# Substitutions in a helical minibinder against a DUF3168 domain-containing protein

The starting design is a 93-residue minibinder that lays two helices against a DUF3168 domain-containing protein. All structures and effects on binding described here are computed predictions, not measurements.

Target sequence: MITDTQWLLRAVTAELEQAGIAQCVTAPNVLTYEAALADLNQYPASVIFVLPGALNVSHDIEGGMPIKADISREVTLFISAAATGVPGGDMDTANHMTDRVLQKLMWNSLGQDGLVICKPRTAAPLSIVWEDAPGRAVWTMTVEVTSFETEF

Starting design: SEERKKARIEGNLKAMEEYEEGLPETAEAIAKDYEEYVKAKEEHKNGEDDLTEEEFEARMEQKADNIEGDLEDFESSIENSKKLKKKLKKILQ

This is the structural model for those sequences.
Amino acid sequence: MITDTQWLLRAVTAELEQAGIAQCVTAPNVLTYEAALADLNQYPASVIFVLPGALNVSHDIEGGMPIKADISREVTLFISAAATGVPGGDMDTANHMTDRVLQKLMWNSLGQDGLVICKPRTAAPLSIVWEDAPGRAVWTMTVEVTSFETEF
Amino acid sequence: SEERKKARIEGNLKAMEEYEEGLPETAEAIAKDYEEYVKAKEEHKNGEDDLTEEEFEARMEQKADNIEGDLEDFESSIENSKKLKKKLKKILQ
């Protein structure tokens, strides 16, 4: 489950869509921030891109079977507010969206039986200049998703 | 090992308790946003801003929507934490 990238991105997307924060785009084929940012310019409304991140596996072998591991995946979010004609309006919206994403995902189990735990880890404003979308605020967030004692 | 499983669960419970210690600060921030909403309304009524009626109504609607969203998310984070702690404590039993 959590080792399946497409499943993971869809599960996070579903939780964010339930909250109704903004439209969400799962981007399993976007491998760089530059490609995601270019796609983001094509979304004049507020949007959240859900991208794959790192996978880490650790396990502890003890005398029992089957062998189990702790799995850690990262999901990267681009959280962008629509440009507005009101000074500071897009920044206020982006800050709010980021806070809402944090609150929605913190300790979230993605509908799993308690062995899956979401932990938003970092969030930072992205300092970029968009030629076609001046003043558009963007935040990035890294969400750690762990699965405790996953069987192989 | 059972010892590692217990330690990991206890570590998550501790992290969740530390997160919960910040919830009063979050509640205070929402209350401050409400106070600012009330202040902005009074300032407009007294002619103390430069907003047209249309700009004022749009700004107040955005502020109200933001406060409502913050309250909904605050409740959601408490519920997520409560549900997860219950599950983790059962596993420790």

On binder helix 1, R4, K5 and R8 form salt bridges with target D60, E149 and D70, respectively, while M16 and Y19 rest against target W107. Binder helix 2 runs past target H96, R100 and Q103, then brings its own L84 up to target W107 and I117.

Each design below is made from, and compared with, the best one so far, called the parent. Residues belong to the binder unless marked as the target's.

## K5V and N12K

This design is predicted to bind more weakly than the start, which remains the parent. Valine cannot keep K5's salt bridge to target E149, and lysine puts a like charge beside target K119, formerly N12's hydrogen-bond partner. Either could be responsible, but the design cannot be placed reliably on the target.

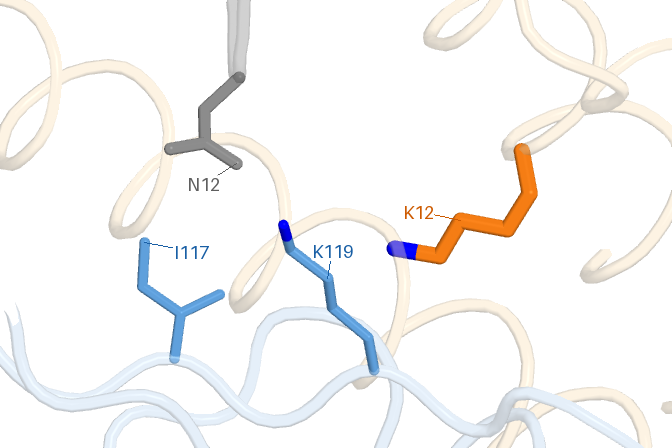
N12K laid onto the parent's pose, with the old side chain gray, the new one orange, and target I117 and K119 blue. Dashes in these pictures mark polar contacts in a single prediction; the description keeps to bonds found in a majority of the models.

## S81A and K87F

Predicted binding tightens, and this design becomes the parent. A81 settles against target W107, which serine only grazes. F87 trades lysine's hydrogen bond to the target Q112 backbone for packing along target loop residues D113, G114 and L115. Elsewhere, L84 reaches target G114 and R4 pairs with target D70. Added nonpolar contact plausibly helps, though neither substitution can be credited alone.

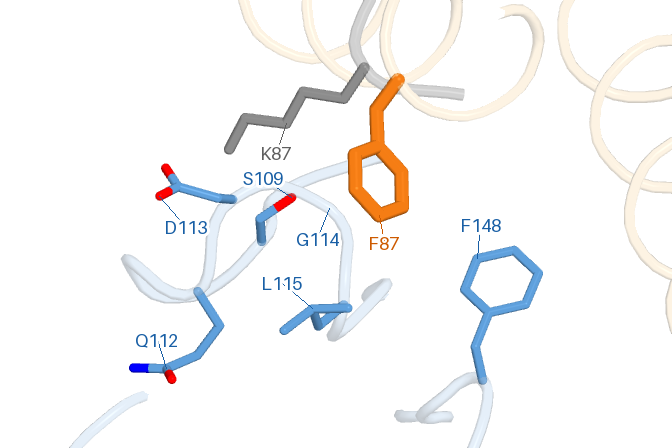
K87F beside target Q112, D113, G114 and L115.

## T26Q

T26Q weakens predicted binding and is dropped. Threonine and glutamine at this helix 1 position both make only marginal contact with target Q103, so local contacts do not explain the result. The effect may be indirect, since N80 loses a hydrogen bond to the target M106 backbone.

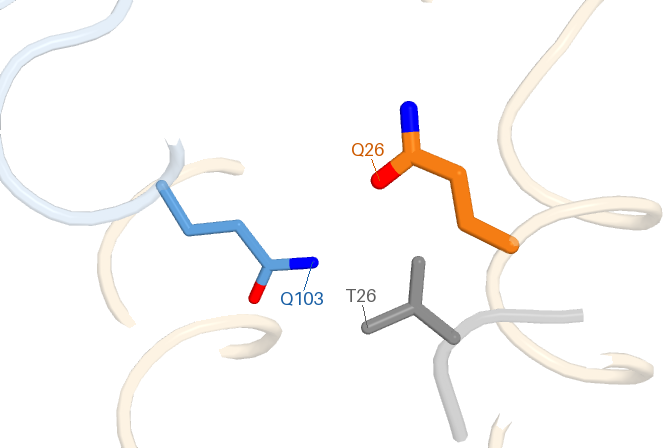
T26Q near target Q103.

## S1Y and T26N

With this pair, the binder is expected to bind far more weakly, and the parent stands. In the parent, the terminal S1 only brushes target D60, as T26 does target Q103. The new design has no dependable placement, and such faint contacts leave the large loss unexplained.

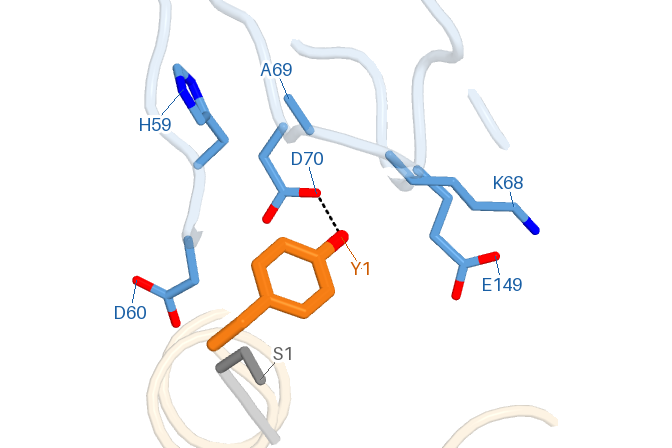
S1Y with target H59, D60, D70 and E149.

## Y19M and L84S

Predicted binding is far weaker, so neither substitution is kept. In the parent, Y19 covers target M106 and W107, while L84 meets target W107, G114 and I117. The new contacts are uncertain, but removing an aromatic ring and exchanging leucine for a small polar residue probably undermines packing around the tryptophan from both helices.

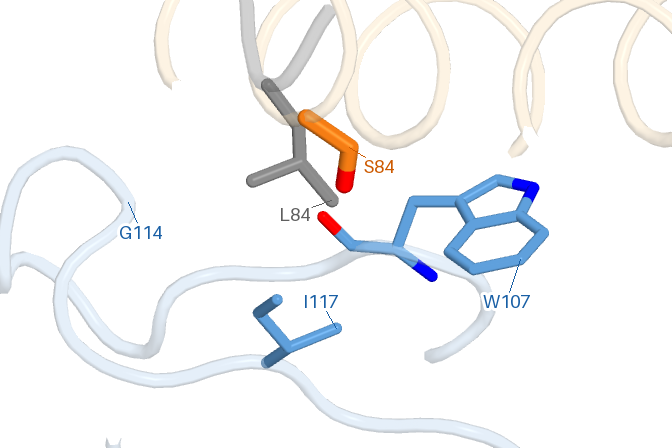
L84S laid onto the parent's pose, with target W107, G114 and I117.

## N12V and N66Q

This design is predicted to bind much more weakly and is set aside. Valine cannot reproduce N12's side-chain hydrogen bond to target K119, and glutamine lengthens a residue that already lies against target H96. Without a trustworthy model of the complex, the cause remains open.

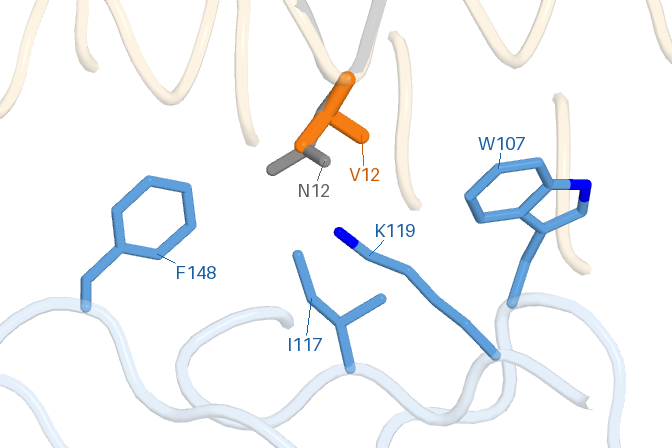
N12V laid onto the parent's pose, with target W107, I117, K119 and F148.

## A15E

A15E is predicted to bind more tightly and is carried forward. Alanine on helix 1 scarcely reaches target W107. Glutamate lies against target W107 and K119 and forms salt bridges with target K119 and R121. Its length and negative charge appear to suit this basic rim of the hydrophobic patch, outweighing the loss of R4's salt bridge to target D70.

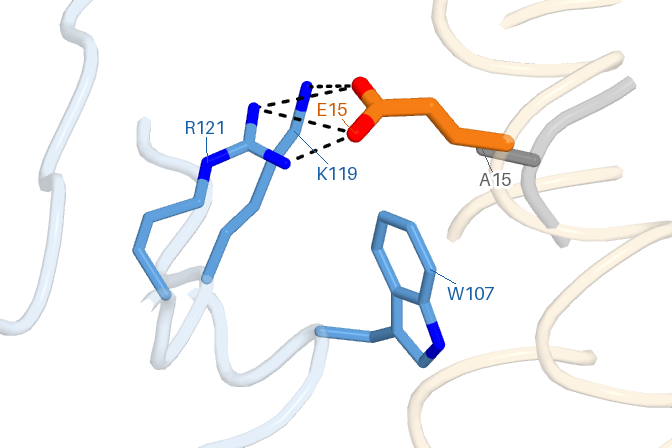
A15E with target W107, K119 and R121.

## R4Q and M16E

A large loss of predicted affinity follows, and the parent is retained. There, R4 hydrogen-bonds to the target H59 backbone and M16 leans on target W107. No reliable arrangement emerges for the new design. Burying a carboxylate in place of methionine could be costly, although R4Q may also contribute.

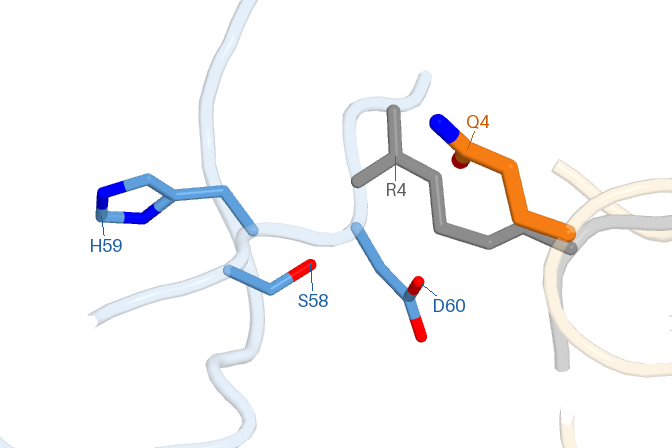
R4Q with target S58, H59 and D60.

## R4K and D73S

Together these tighten predicted binding, giving a new parent. K4 exchanges arginine's hydrogen bond to the target H59 backbone for a salt bridge with target D60. On helix 2, S73 gives up aspartate's salt bridge to target R100 but fits against both target R100 and Q103, and N66 gains a hydrogen bond to target D92. The charge at position 73 thus seems dispensable, though either substitution could supply the gain.

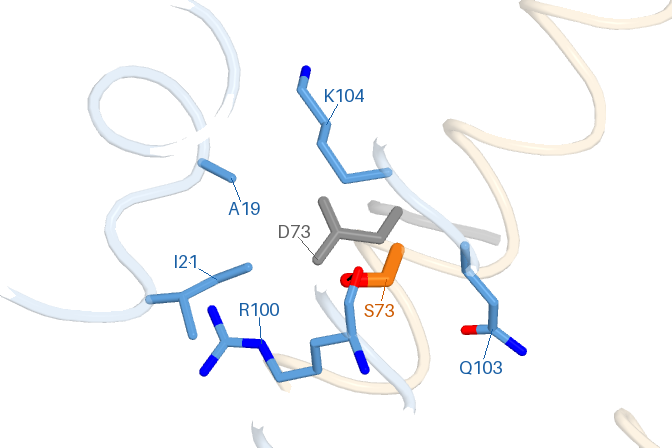
D73S with target R100, Q103 and K104.

## S73N and L84M

Modelled binding becomes far weaker, and both substitutions are discarded. Asparagine adds bulk where S73 meets target R100 and Q103, while flexible methionine replaces the branched leucine against target W107 and I117. Either site may demand a close fit, but the complex is too uncertain to tell.

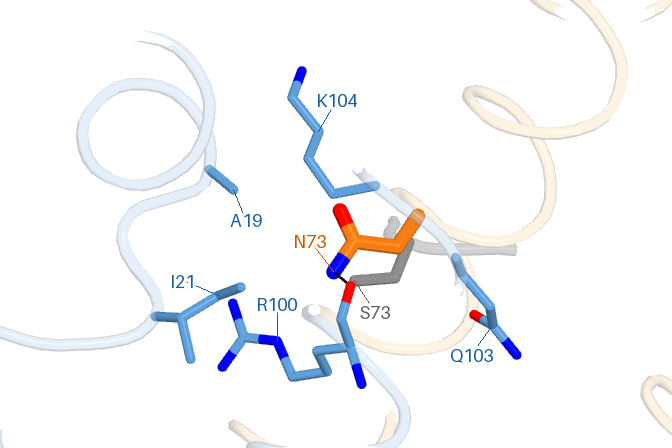
S73N with target R100, Q103 and K104.

## E15A and F87K

This double reversion is predicted to bind more weakly and is not kept. A15 loses the salt bridges to target K119 and R121, consistent with the earlier benefit of A15E. K87 replaces phenylalanine's packing along target D113, G114 and L115 with a hydrogen bond to the target Q112 backbone.

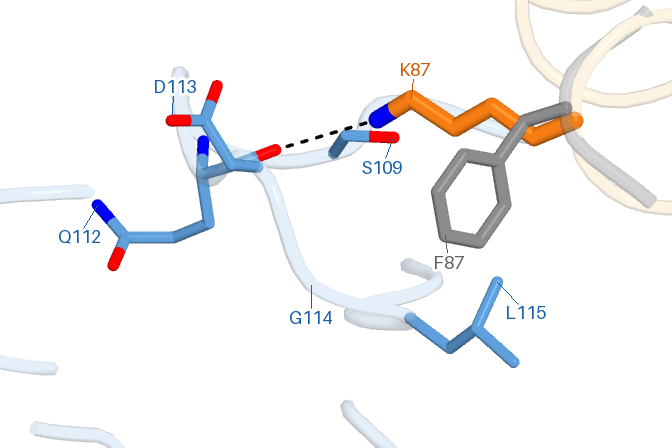
F87K with target Q112, D113, G114 and L115.

## F74Y and F87I

Predicted affinity falls, leaving the parent in place. Y74 preserves the hydrogen bond to target Q103, which uses the binder's backbone. I87 still meets target D113 and G114 but no longer reaches target L115. That shorter reach may matter, as may the added hydroxyl at position 74.

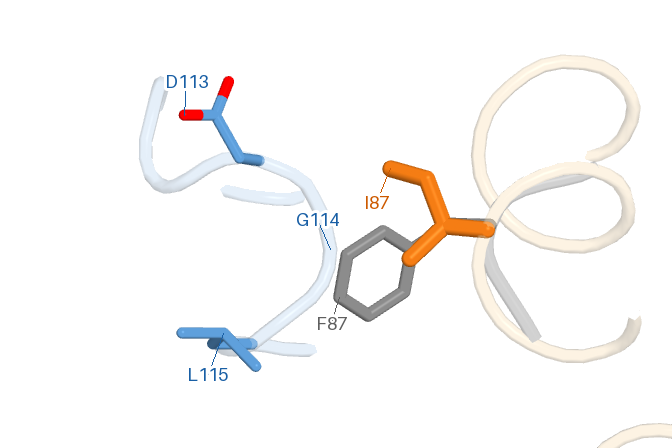
F87I with target D113, G114 and L115.

## Y19R and F87L

The pair is predicted to bind far more weakly and is dropped. R19 still lies against target M106 and W107, but brings a charge to a nonpolar surface, a plausible penalty. L87 keeps target L115 while losing target D113 and G114. Target Q103 hydrogen-bonds to binder S77 instead of F74, and L88 gains contact with target L115, apparently without compensating.

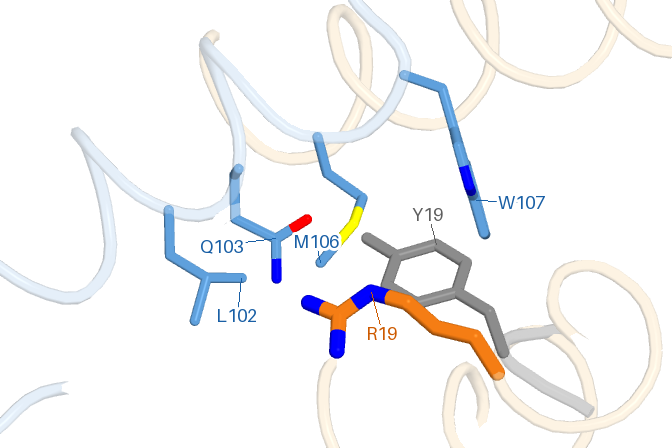
Y19R with target L102, Q103, M106 and W107.

## N66Y and S73A

Predicted binding is essentially unchanged, so the parent stays. Y66 remains against target H96 and hydrogen-bonds to target T93 instead of D92, while Q62 loses its bonds to target G89 and T93. These changes may offset one another. A73 contacts target R100 and Q103 as serine does, suggesting that the hydroxyl is not essential.

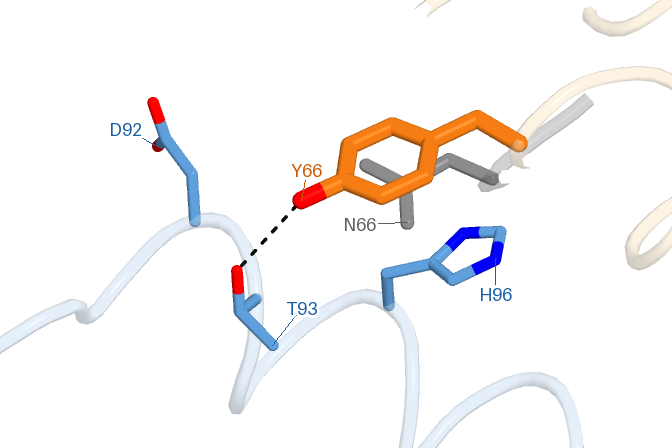
N66Y with target D92, T93 and H96.

## Y19F

Y19F is expected to bind more weakly, and tyrosine is retained. Both rings cover target M106 and W107, although F87 now loses contact with target L115. Tyrosine hydrogen-bonds to target Q103 in the starting design, but that bond is not seen in the parent, so the contacts do not clearly explain the hydroxyl's value.

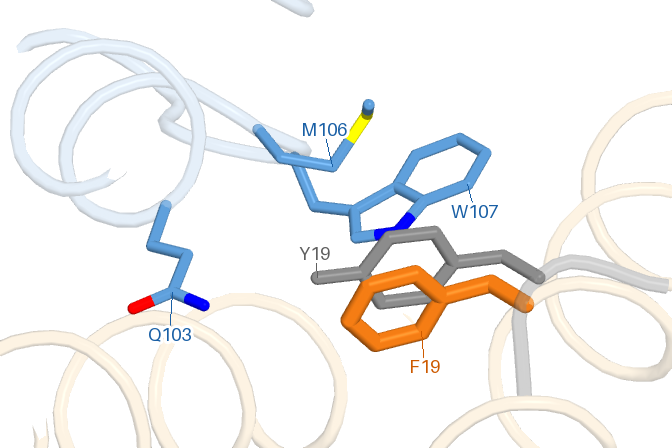
Y19F with target Q103, M106 and W107.

## G69H and S76R

Computed binding weakens sharply, and the design is discarded. In the parent's helix 2, G69 skims target R100, and S76 skims target Q103 and K104. Larger side chains might crowd this face, and arginine might repel the basic residues there, but no reliable placement is available to confirm either idea.

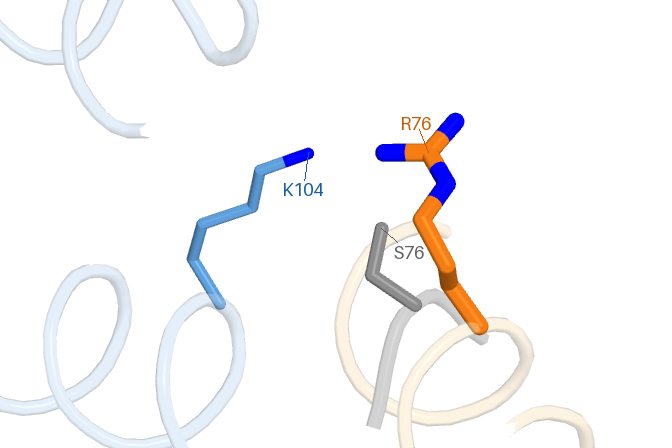
S76R beside target K104.

## F87K

On its own, F87K is predicted to bind about as tightly as the parent, which is kept. Lysine loses the ring's packing against target D113 and G114, but hydrogen-bonds to the backbone of target Q112 and G114. It still touches target L115, as binder I91 now does too. This tolerance points to E15A as the likely cause of the loss in the earlier double reversion.

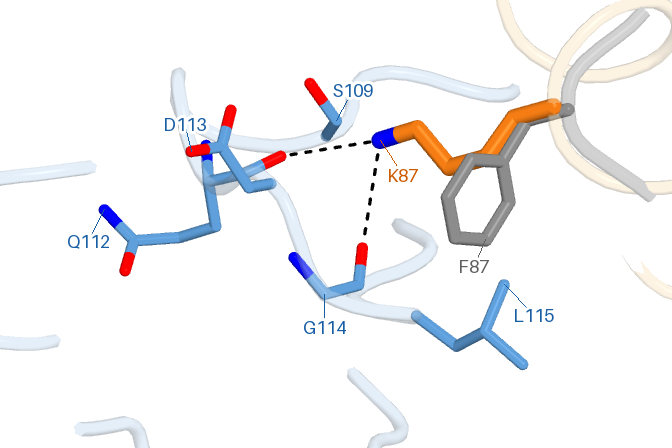
F87K with target S109, Q112, D113, G114 and L115.

## T26I and S77V

This design is predicted to bind more tightly, and both substitutions are kept. I26, like threonine, hardly contacts target Q103. V77 stays against target Q103 and also reaches target M106, extending the nonpolar interface. Elsewhere, R8 gains a hydrogen bond to the target S147 backbone and A81 loses its packing with target W107. Valine offers the more visible explanation, but its effect is not isolated.

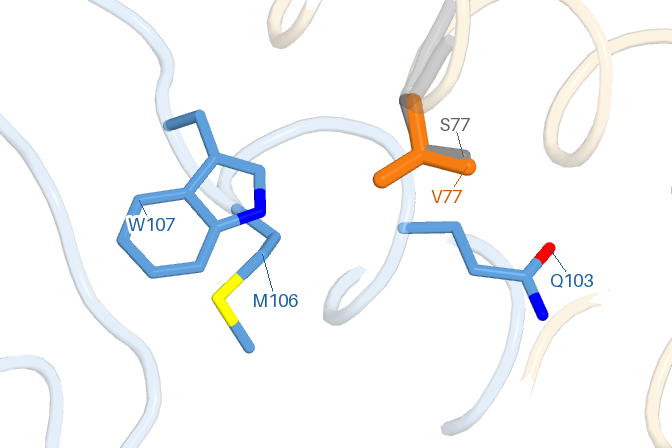
S77V with target Q103, M106 and W107.

## R4K, A15E, T26I, D73S, S77V, S81A and K87F combined

The best design carries these seven substitutions. Its interface is modelled with confidence, and it is predicted to bind far more tightly than the start.

Final design: SEEKKKARIEGNLKEMEEYEEGLPEIAEAIAKDYEEYVKAKEEHKNGEDDLTEEEFEARMEQKADNIEGDLESFESVIENAKKLKKFLKKILQ

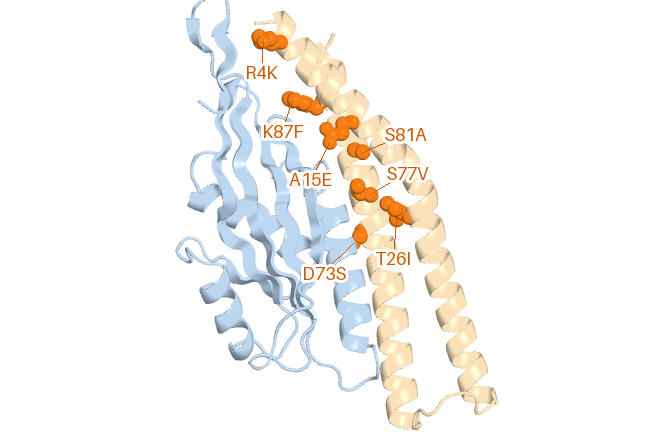
The final complex, with the target pale blue, the binder pale orange, and side chains that differ from the start as orange spheres.

The predictions favor a binder that covers target M106, W107 and I117 with largely nonpolar side chains, here M16, Y19, V77 and L84, with tyrosine preferred over phenylalanine at position 19. Around this patch they favor complementary charge. Glutamate at 15, facing target K119 and R121, is the only gain traced to a single substitution, while basic residues at 4, 5 and 8 face target D60, E149 and D70.

Polar N12, Q62, N66, D70 and N80 supply hydrogen bonds along the interface. Position 73 appears to suit a small residue such as serine or alanine, and position 87 can engage the target loop through either phenylalanine packing or lysine hydrogen bonds.

The predictions disfavor charged or small polar replacements at 16, 19 and 84, added bulk at 1, 69 and 76, amide side chains at 26, and loss of N12. Most of these cautions come from paired substitutions, so they are less certain for any one position.